# Side chains at the interface: a minibinder for CheW

The target is the chemotaxis protein CheW from Bacillota.

Target sequence: MAEQVVVFGVAGKSYALPIDHVREVVAWSSPTPLPGAPPLVEGVVRLRDEVIPVVDLGRRFGTGRVRPDAEARILVVEWDGQVAGLIVDEVTEVMQLAPDQVSPPAPIAVDPVERVVSGIARVGERLVLILDLHKVVHRAAEAVATASEAGGDPVA

Starting binder: SDEEIKARMEEAFPELFEEAAEAKANGEEINVKAWYLKLQIALTKIIGKNSEYNDLVGEKGEAFKKELYEELVQ

The predicted pose of the binder on its target:
Amino acid sequence: MAEQVVVFGVAGKSYALPIDHVREVVAWSSPTPLPGAPPLVEGVVRLRDEVIPVVDLGRRFGTGRVRPDAEARILVVEWDGQVAGLIVDEVTEVMQLAPDQVSPPAPIAVDPVERVVSGIARVGERLVLILDLHKVVHRAAEAVATASEAGGDPVA
Amino acid sequence: SDEEIKARMEEAFPELFEEAAEAKANGEEINVKAWYLKLQIALTKIIGKNSEYNDLVGEKGEAFKKELYEELVQ
């Protein structure tokens, strides 16, 4: 069982994903807009010989687009045979979390991001929000499937 | 060369390579994916700031990184 996570930042908050969902971490590059893509899909980026749809997590969480600076990264994630990139403000570390460091999320979710949190880890004085990737990309996954079909069709 | 690229990565990130070497020497398993991700995170932090490392992220650098960590952790 993978107990390790990749920790990353969006708008001053710390998040994590299990490493089993993270294929690689690359430097940010400007997405190419994809006509007909759903709103959650920021565009696509080229990674070697692949073209990967990307989601800006600042926009996904309602805090504004991730700034395109030297610290911005793309997390290349995989789920259910699909791949996407998540644009984040920074990627800080890979760490192991013990089960007693992780608590369930609050029962009342006020912020949109809390709806996609599967757990909260306390690391020293900091809280790290563990994301449920399926929920983060669920609407984006439907959008990615639709965008793949639309991206292949000419725009009339 | 591959030996030169390996030496440069070891010089740039000595703790990461020492971690893998110590685990192997002690017969301990390490999480290969976690190690690879740590290397990628570290490499992305020096891209653009230090041009002498830019070639480590091209296609040859990616192939070498994969080969290198397989040798370290097998």

Every structure and binding outcome here is a computer prediction, and none has been measured.

## p.Ile41Gln

The starting design is our first reference. Ile41, in the binder's second helix, rests against the target's Val25, Val91 and Glu93. Would p.Ile41Gln hurt binding?

Yes, it is predicted to hurt badly, and no reliable bound arrangement emerges. A polar amide is probably a poor partner for two greasy valines.

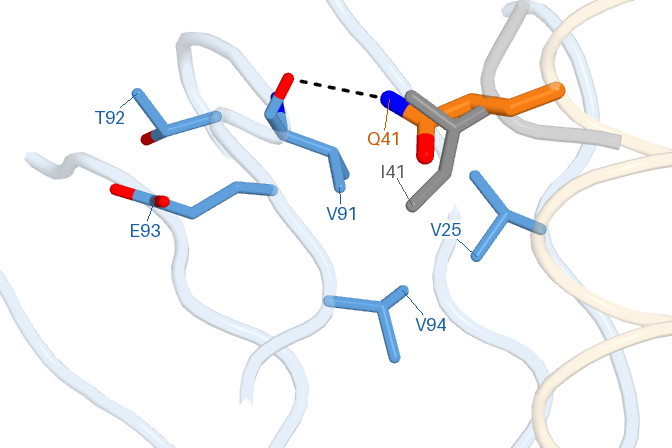
The p.Ile41Gln site near target Val25, Val91 and Glu93, with the old side chain gray, the new one orange and target residues blue. Throughout, dashed lines are the polar contacts of just the one model drawn; the description keeps to bonds found in a majority of the models.

## p.Lys33Met

Binder Lys33, in the same helix, lies against target Ile19 and hydrogen-bonds to the backbone of Ile19 and Val22. Is the p.Lys33Met variant a worse binder than the reference?

Yes, far worse in the prediction, with its placement uncertain. Methionine has similar reach but no amino group, so the missing hydrogen bonds are the likely cause.

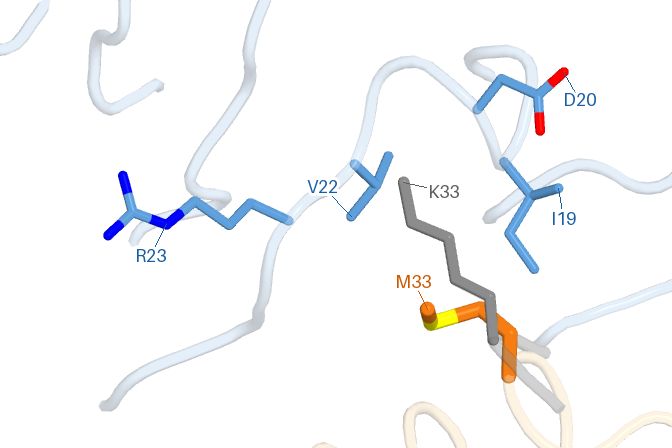
The p.Lys33Met swap beside target Ile19, Asp20 and Val22.

## p.Asn31Asp + p.Thr44Ile

The binder's loop residue Asn31 grazes target Gln4 and Ile19. Its Thr44, in helix 2, contacts target Val26 and Arg73, hydrogen-bonding to the arginine. Is p.Asn31Asp + p.Thr44Ile stronger or weaker?

Weaker, by prediction, and without a dependable docked structure. Losing threonine's hydroxyl could explain this, but the new charge at 31 may also contribute.

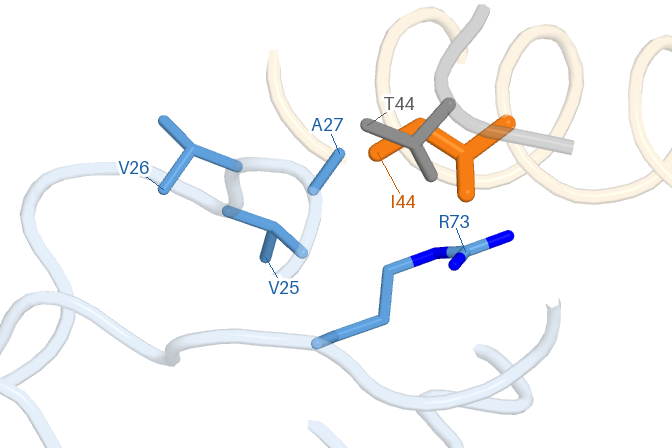
The p.Thr44Ile swap near target Val26 and Arg73.

## p.Lys38Arg + p.Gln40Leu

In binder helix 2, Lys38 leans on target Val94, while Gln40 touches target Glu24 and hydrogen-bonds to the Val25 backbone. Would p.Lys38Arg + p.Gln40Leu hurt binding?

No, there is likely no real effect, and the reference stays. Arg38 still meets Val94. Leu40 keeps Glu24 but gives up the hydrogen bond, and binder Leu37 loses touch with Glu24. That bond may be dispensable, or the swaps may offset each other.

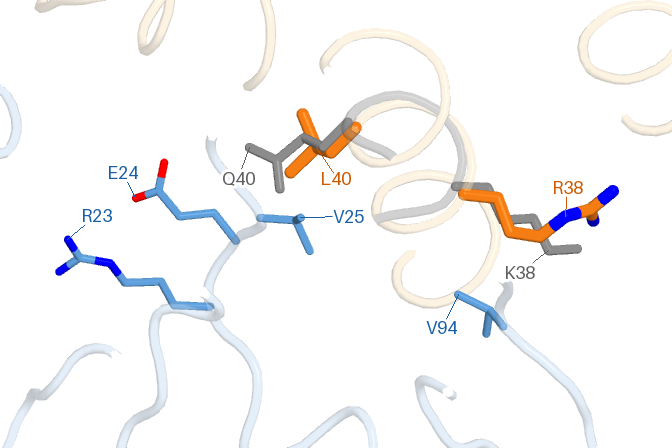
The p.Lys38Arg + p.Gln40Leu swaps with target Glu24, Val25 and Val94.

## p.Lys38Val

Now binder Lys38, the partner of target Val94, changes alone. Does p.Lys38Val bind worse than the reference?

Yes, it is predicted to be much worse, with no trustworthy placement. Valine is short and branches next to the backbone, so it may lack the reach and helix compatibility of lysine or arginine.

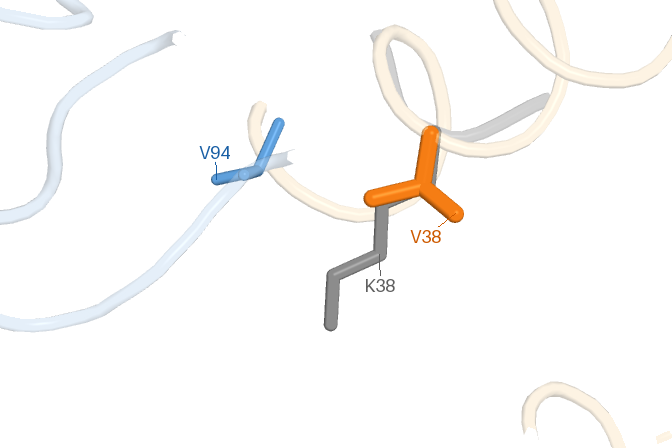
The p.Lys38Val swap opposite target Val94.

## p.Met9Ile + p.Gly58Tyr

Neither Met9 in binder helix 1 nor Gly58 in helix 3 touches the target consistently. Is p.Met9Ile + p.Gly58Tyr stronger or weaker?

Stronger, the prediction says, and it becomes the reference. Tyr58 settles against target Arg48, Ile9 makes no lasting contact, and binder Thr44 lets go of target Val26. An aromatic ring suits arginine's flat, charged end, which may explain the gain, though neither swap is tried alone.

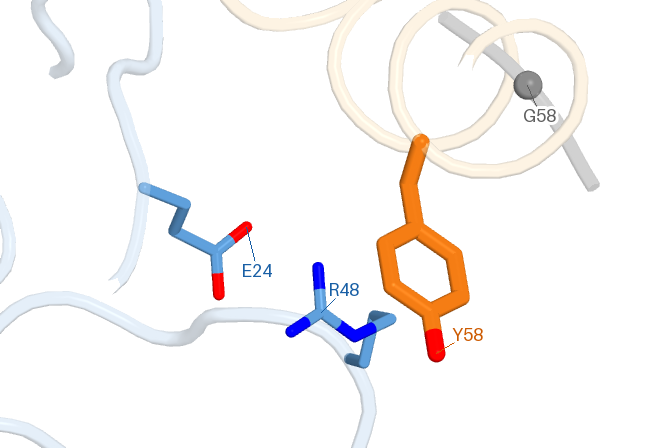
The p.Gly58Tyr swap near target Glu24 and Arg48, with the old binder overlaid on the new pose.

## p.Ile41Val + p.Ser51Arg

Binder Ile41 covers target Val25, Val91 and Glu93, and Ser51 in helix 3 touches target Ser29. Would p.Ile41Val + p.Ser51Arg hurt binding?

Yes, a large loss is predicted, and the docking becomes uncertain. Valine may underfill the hydrophobic patch, or arginine may be too bulky at 51.

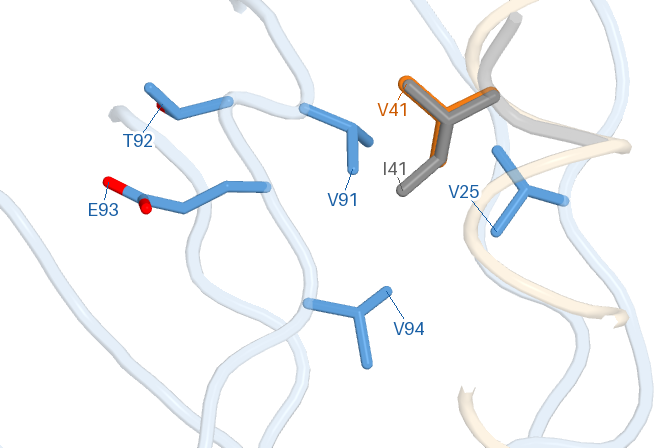
The p.Ile41Val swap facing target Val25, Val91 and Glu93.

## p.Lys49Gly + p.Leu56Glu

The binder's loop residue Lys49 only brushes target Ala27 and Ala70, and Leu56 in helix 3 has no regular target partner. Is p.Lys49Gly + p.Leu56Glu worse than the reference?

No, it is predicted to be better, and both swaps are kept. Gly49 skims target Ala27, Asp69, Ala70 and Arg73, while Glu56 remains without a partner. Binder Lys33 gains a hydrogen bond to the backbone of target Asp20. Glycine may ease the turn between helices, but the contacts do not settle the cause.

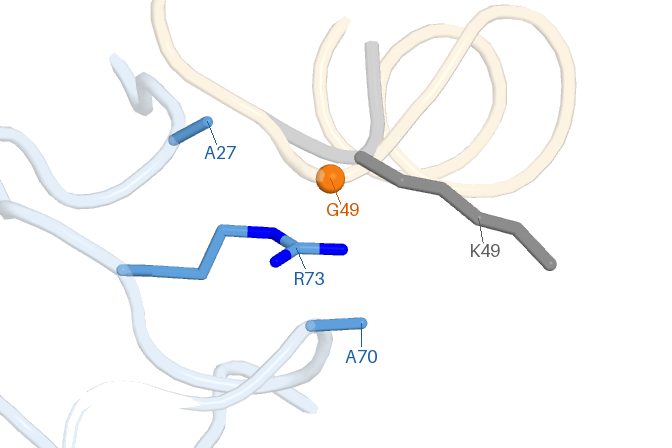
The p.Lys49Gly swap near target Ala27, Ala70 and Arg73.

## p.Gly49Tyr + p.Tyr58Asp

Binder Gly49 has just those faint contacts, while Tyr58 lies on target Arg48. Is p.Gly49Tyr + p.Tyr58Asp stronger or weaker?

Far weaker, as modelled. Tyr49 presses on target Ala27 and Ala70, but Asp58 fails to hold Arg48 despite their opposite charges. Binder Lys45 gains target Thr92, while Ser51 loses target Ser29, and hydrogen bonds from Thr44 to target Arg73 and Asn54 to target Ala27 disappear. The ring at 49 may shift the binder, on top of the loss at 58.

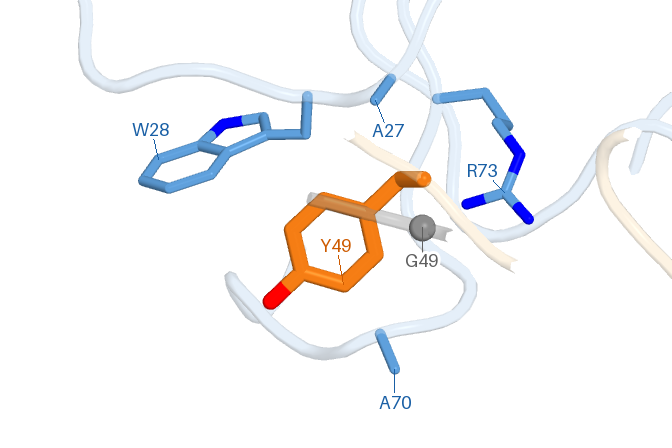
The p.Gly49Tyr swap beside target Ala27, Trp28 and Ala70.

## p.Lys33Tyr + p.Asn50Lys

Binder Lys33 now bonds to the backbone of target Ile19, Asp20 and Val22, and the loop residue Asn50 grazes target Ala27. Would p.Lys33Tyr + p.Asn50Lys hurt binding?

Yes, it is predicted to hurt. Tyr33 lies against Ile19 without those hydrogen bonds, and Lys50 still only grazes Ala27. As with methionine, losing the amino group at 33 seems the likelier culprit.

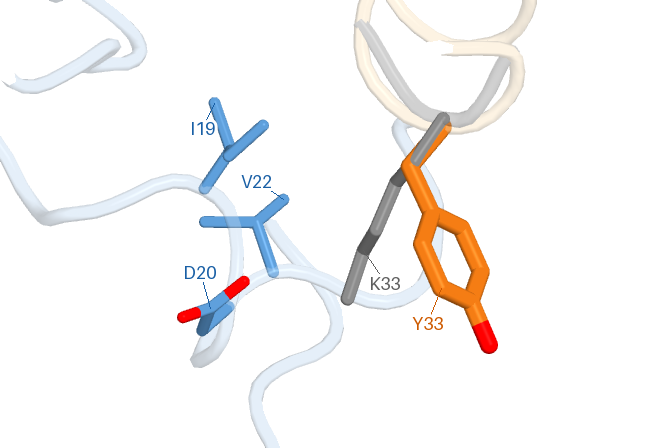
The p.Lys33Tyr swap with target Ile19, Asp20 and Val22.

## p.Ala34Lys + p.Ser51Arg

Ala34, in binder helix 2, lightly touches target Gln4, Ile19 and Val94, while binder Ser51 meets target Ser29. Is p.Ala34Lys + p.Ser51Arg worse than the reference?

Yes, much worse by prediction. Lys34 contacts Ile19 and forms a salt bridge with target Asp20, but binder Lys33 stops resting on Ile19. Arg51 keeps Ser29. The new lysine may crowd its neighbour, although Arg51 has now appeared in two poor variants.

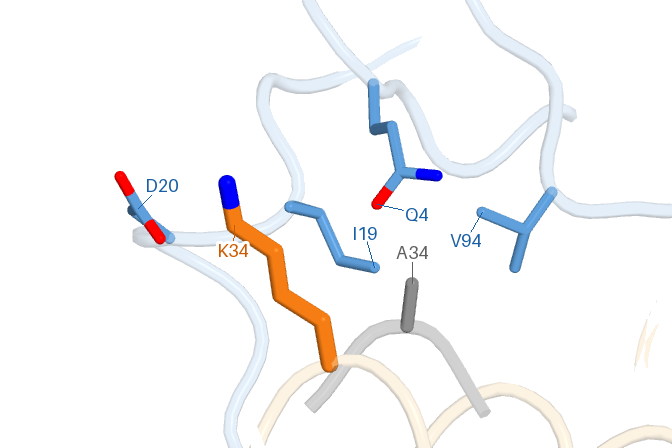
The p.Ala34Lys swap near target Gln4, Ile19, Asp20 and Val94.

## p.Gly61Ala

Gly61, in binder helix 3, makes no consistent target contact. Is p.Gly61Ala stronger or weaker?

Stronger in the prediction, so this is the new reference. Ala61 makes no such contact either, leaving the gain unexplained by the interface. Alanine favors helices more than glycine does and may steady the fold.

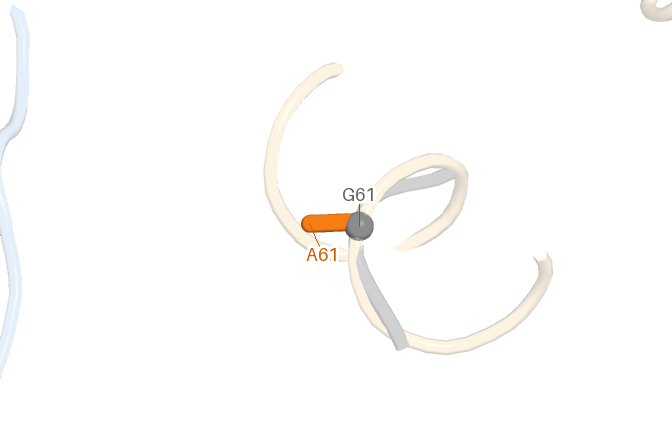
The p.Gly61Ala swap, with no target residue near enough to draw.

## p.Lys33Val + p.Ser51Leu

Binder Lys33 holds the target backbone at Ile19, Asp20 and Val22, and Ser51 sits against target Ser29. Would p.Lys33Val + p.Ser51Leu hurt binding?

Yes, it should hurt severely, and the modelled complex is unreliable. Valine's side chain cannot donate hydrogen bonds, which fits the earlier losses at 33, though Leu51 may share the blame.

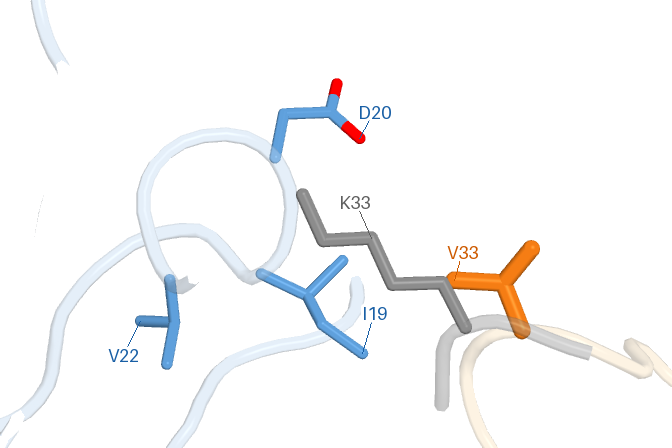
The p.Lys33Val swap opposite target Ile19, Asp20 and Val22.

## p.Ala34Leu

Binder Ala34 only just reaches target Gln4, Ile19 and Val94. Does p.Ala34Leu bind worse than the reference?

Yes, it is predicted to be worse. Yet Leu34 nestles against all three, and binder Asn31 gains a hydrogen bond to Gln4. The contacts offer no explanation, but this and the lysine variant suggest that the space suits a small residue.

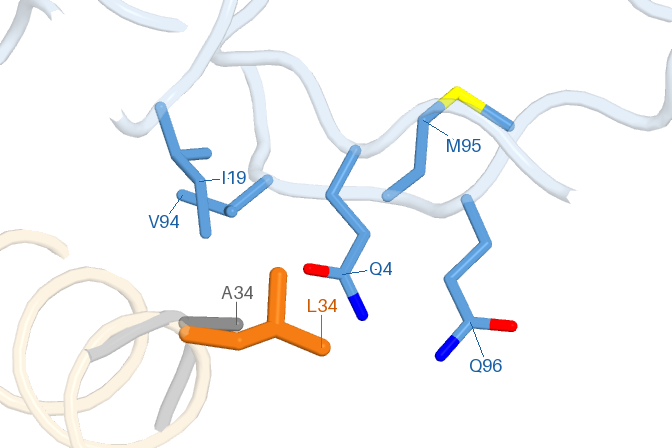
The p.Ala34Leu swap among target Gln4, Ile19 and Val94.

## p.Lys38Ile

Binder Lys38 still rests on target Val94. Is p.Lys38Ile stronger or weaker?

Weaker, in the computed result. Ile38 keeps Val94, and binder Asn31 again bonds to target Gln4, so no lost contact accounts for it. Isoleucine shares valine's branching and lack of charge, and either feature may be unwelcome here.

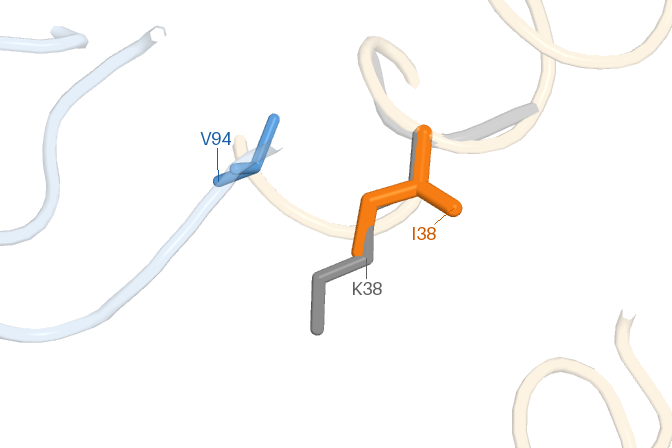
The p.Lys38Ile swap against target Val94.

## p.Leu37Phe + p.Gln40Glu

In binder helix 2, Leu37 covers target Ile19, Val22 and Glu24, while Gln40 meets Glu24 and bonds to the Val25 backbone. Would p.Leu37Phe + p.Gln40Glu hurt binding?

Yes, the predicted damage is large. Phe37 spreads onto target Arg23 and Val25 as well, while binder Ile41 loses Val25 and binder Asn54 loses target Ala27. Glu40 keeps the old contacts but puts a negative charge beside Glu24. Crowding, repulsion or both could be responsible.

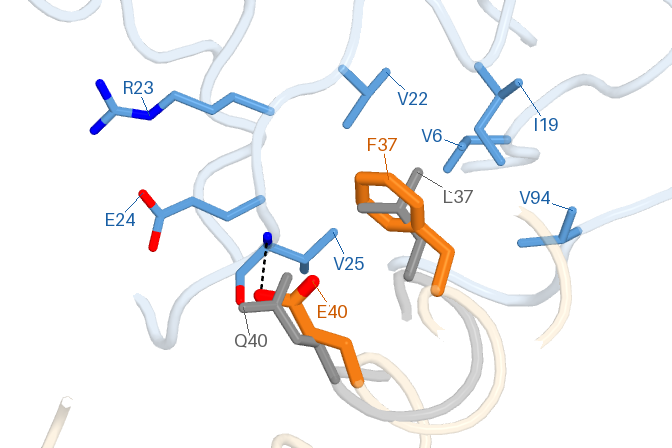
The p.Leu37Phe + p.Gln40Glu swaps near target Ile19, Val22, Glu24 and Val25.

## p.Asn54Gln

Asn54, in binder helix 3, touches target Val26 and Ala27 and hydrogen-bonds to the Ala27 backbone. Is p.Asn54Gln worse than the reference?

No, it is predicted to be far better, and we carry it forward. Gln54 retains Val26 and the hydrogen bond, though it no longer presses on Ala27. Binder Thr44 regains Val26 and a backbone hydrogen bond with target Arg73, Asn31 bonds to target Gln4, and Ser51 leaves target Ser29. The extra methylene may let the amide reach its partner while the helices sit more comfortably.

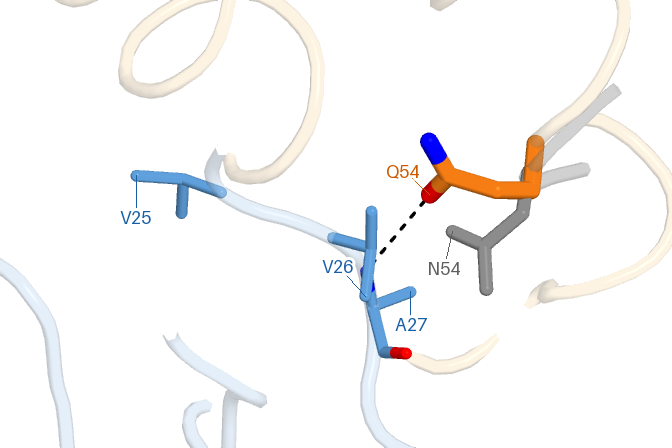
The p.Asn54Gln swap beside target Val25, Val26 and Ala27.

## p.Lys38Arg + p.Gly49Phe

Binder Lys38 lies on target Val94, and Gly49 now brushes only target Ala70. Is p.Lys38Arg + p.Gly49Phe stronger or weaker?

Much weaker, by prediction. Arg38 keeps Val94, Phe49 contacts target Trp28, Pro68, Asp69 and Ala70, and binder Asn31 loses its bond to target Gln4. Arg38 seemed tolerated in an earlier step, so suspicion falls on another ring in this loop.

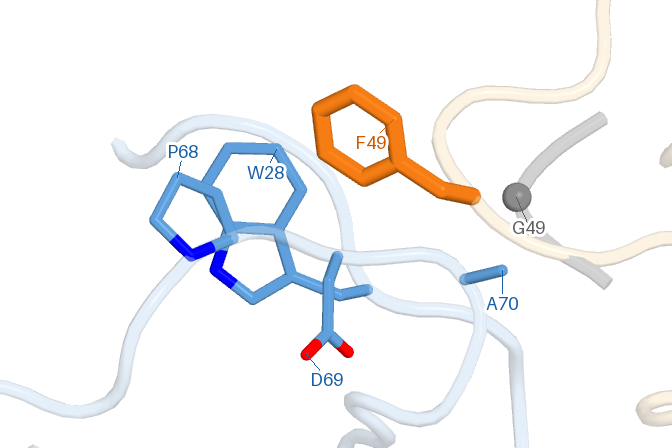
The p.Gly49Phe swap near target Trp28, Pro68, Asp69 and Ala70.

## The resulting design and what CheW asks of a binder

The best design carries p.Met9Ile + p.Lys49Gly + p.Asn54Gln + p.Leu56Glu + p.Gly58Tyr + p.Gly61Ala. It is predicted to bind far better than the start, with a confidently modelled interface.

Final binder: SDEEIKARIEEAFPELFEEAAEAKANGEEINVKAWYLKLQIALTKIIGGNSEYQDEVYEKAEAFKKELYEELVQ

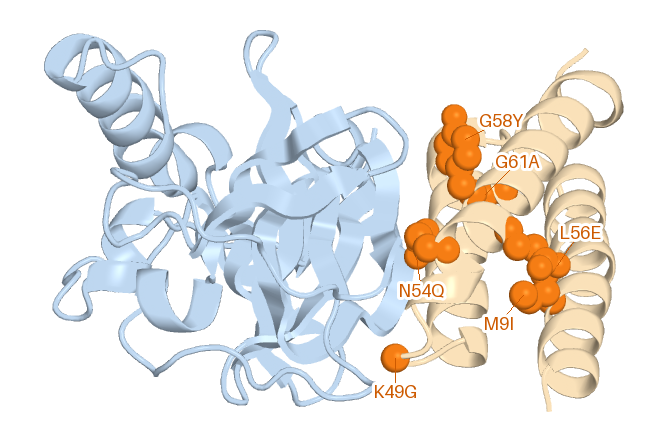
The final complex, with the target pale blue, the binder pale orange and side chains that differ from the start as orange spheres.

The predictions favor a binder that hydrogen-bonds to the target's exposed backbone while covering the hydrophobic residues nearby. Along helix 2, that means lysine at 33 for the backbone of target Ile19 and Val22, leucine at 37 over those residues, and isoleucine at 41 on target Val25 and Val91. Position 38 suits a long, positive side chain beside target Val94, and Thr44 supplies a hydroxyl near target Arg73.

In helix 3, they favor glutamine at 54 for the target's Ala27 backbone, alanine at 61 and, less certainly, tyrosine at 58 against target Arg48.

They disfavor replacing Lys33, making 41 polar, putting valine or isoleucine at 38, and enlarging Ala34. Paired swaps also caution against rings at 37 or 49, bulk at 51, and an acid at 40 beside target Glu24. Added contacts often accompany weaker predicted binding here, so the fit of a side chain appears to matter more than how much it touches.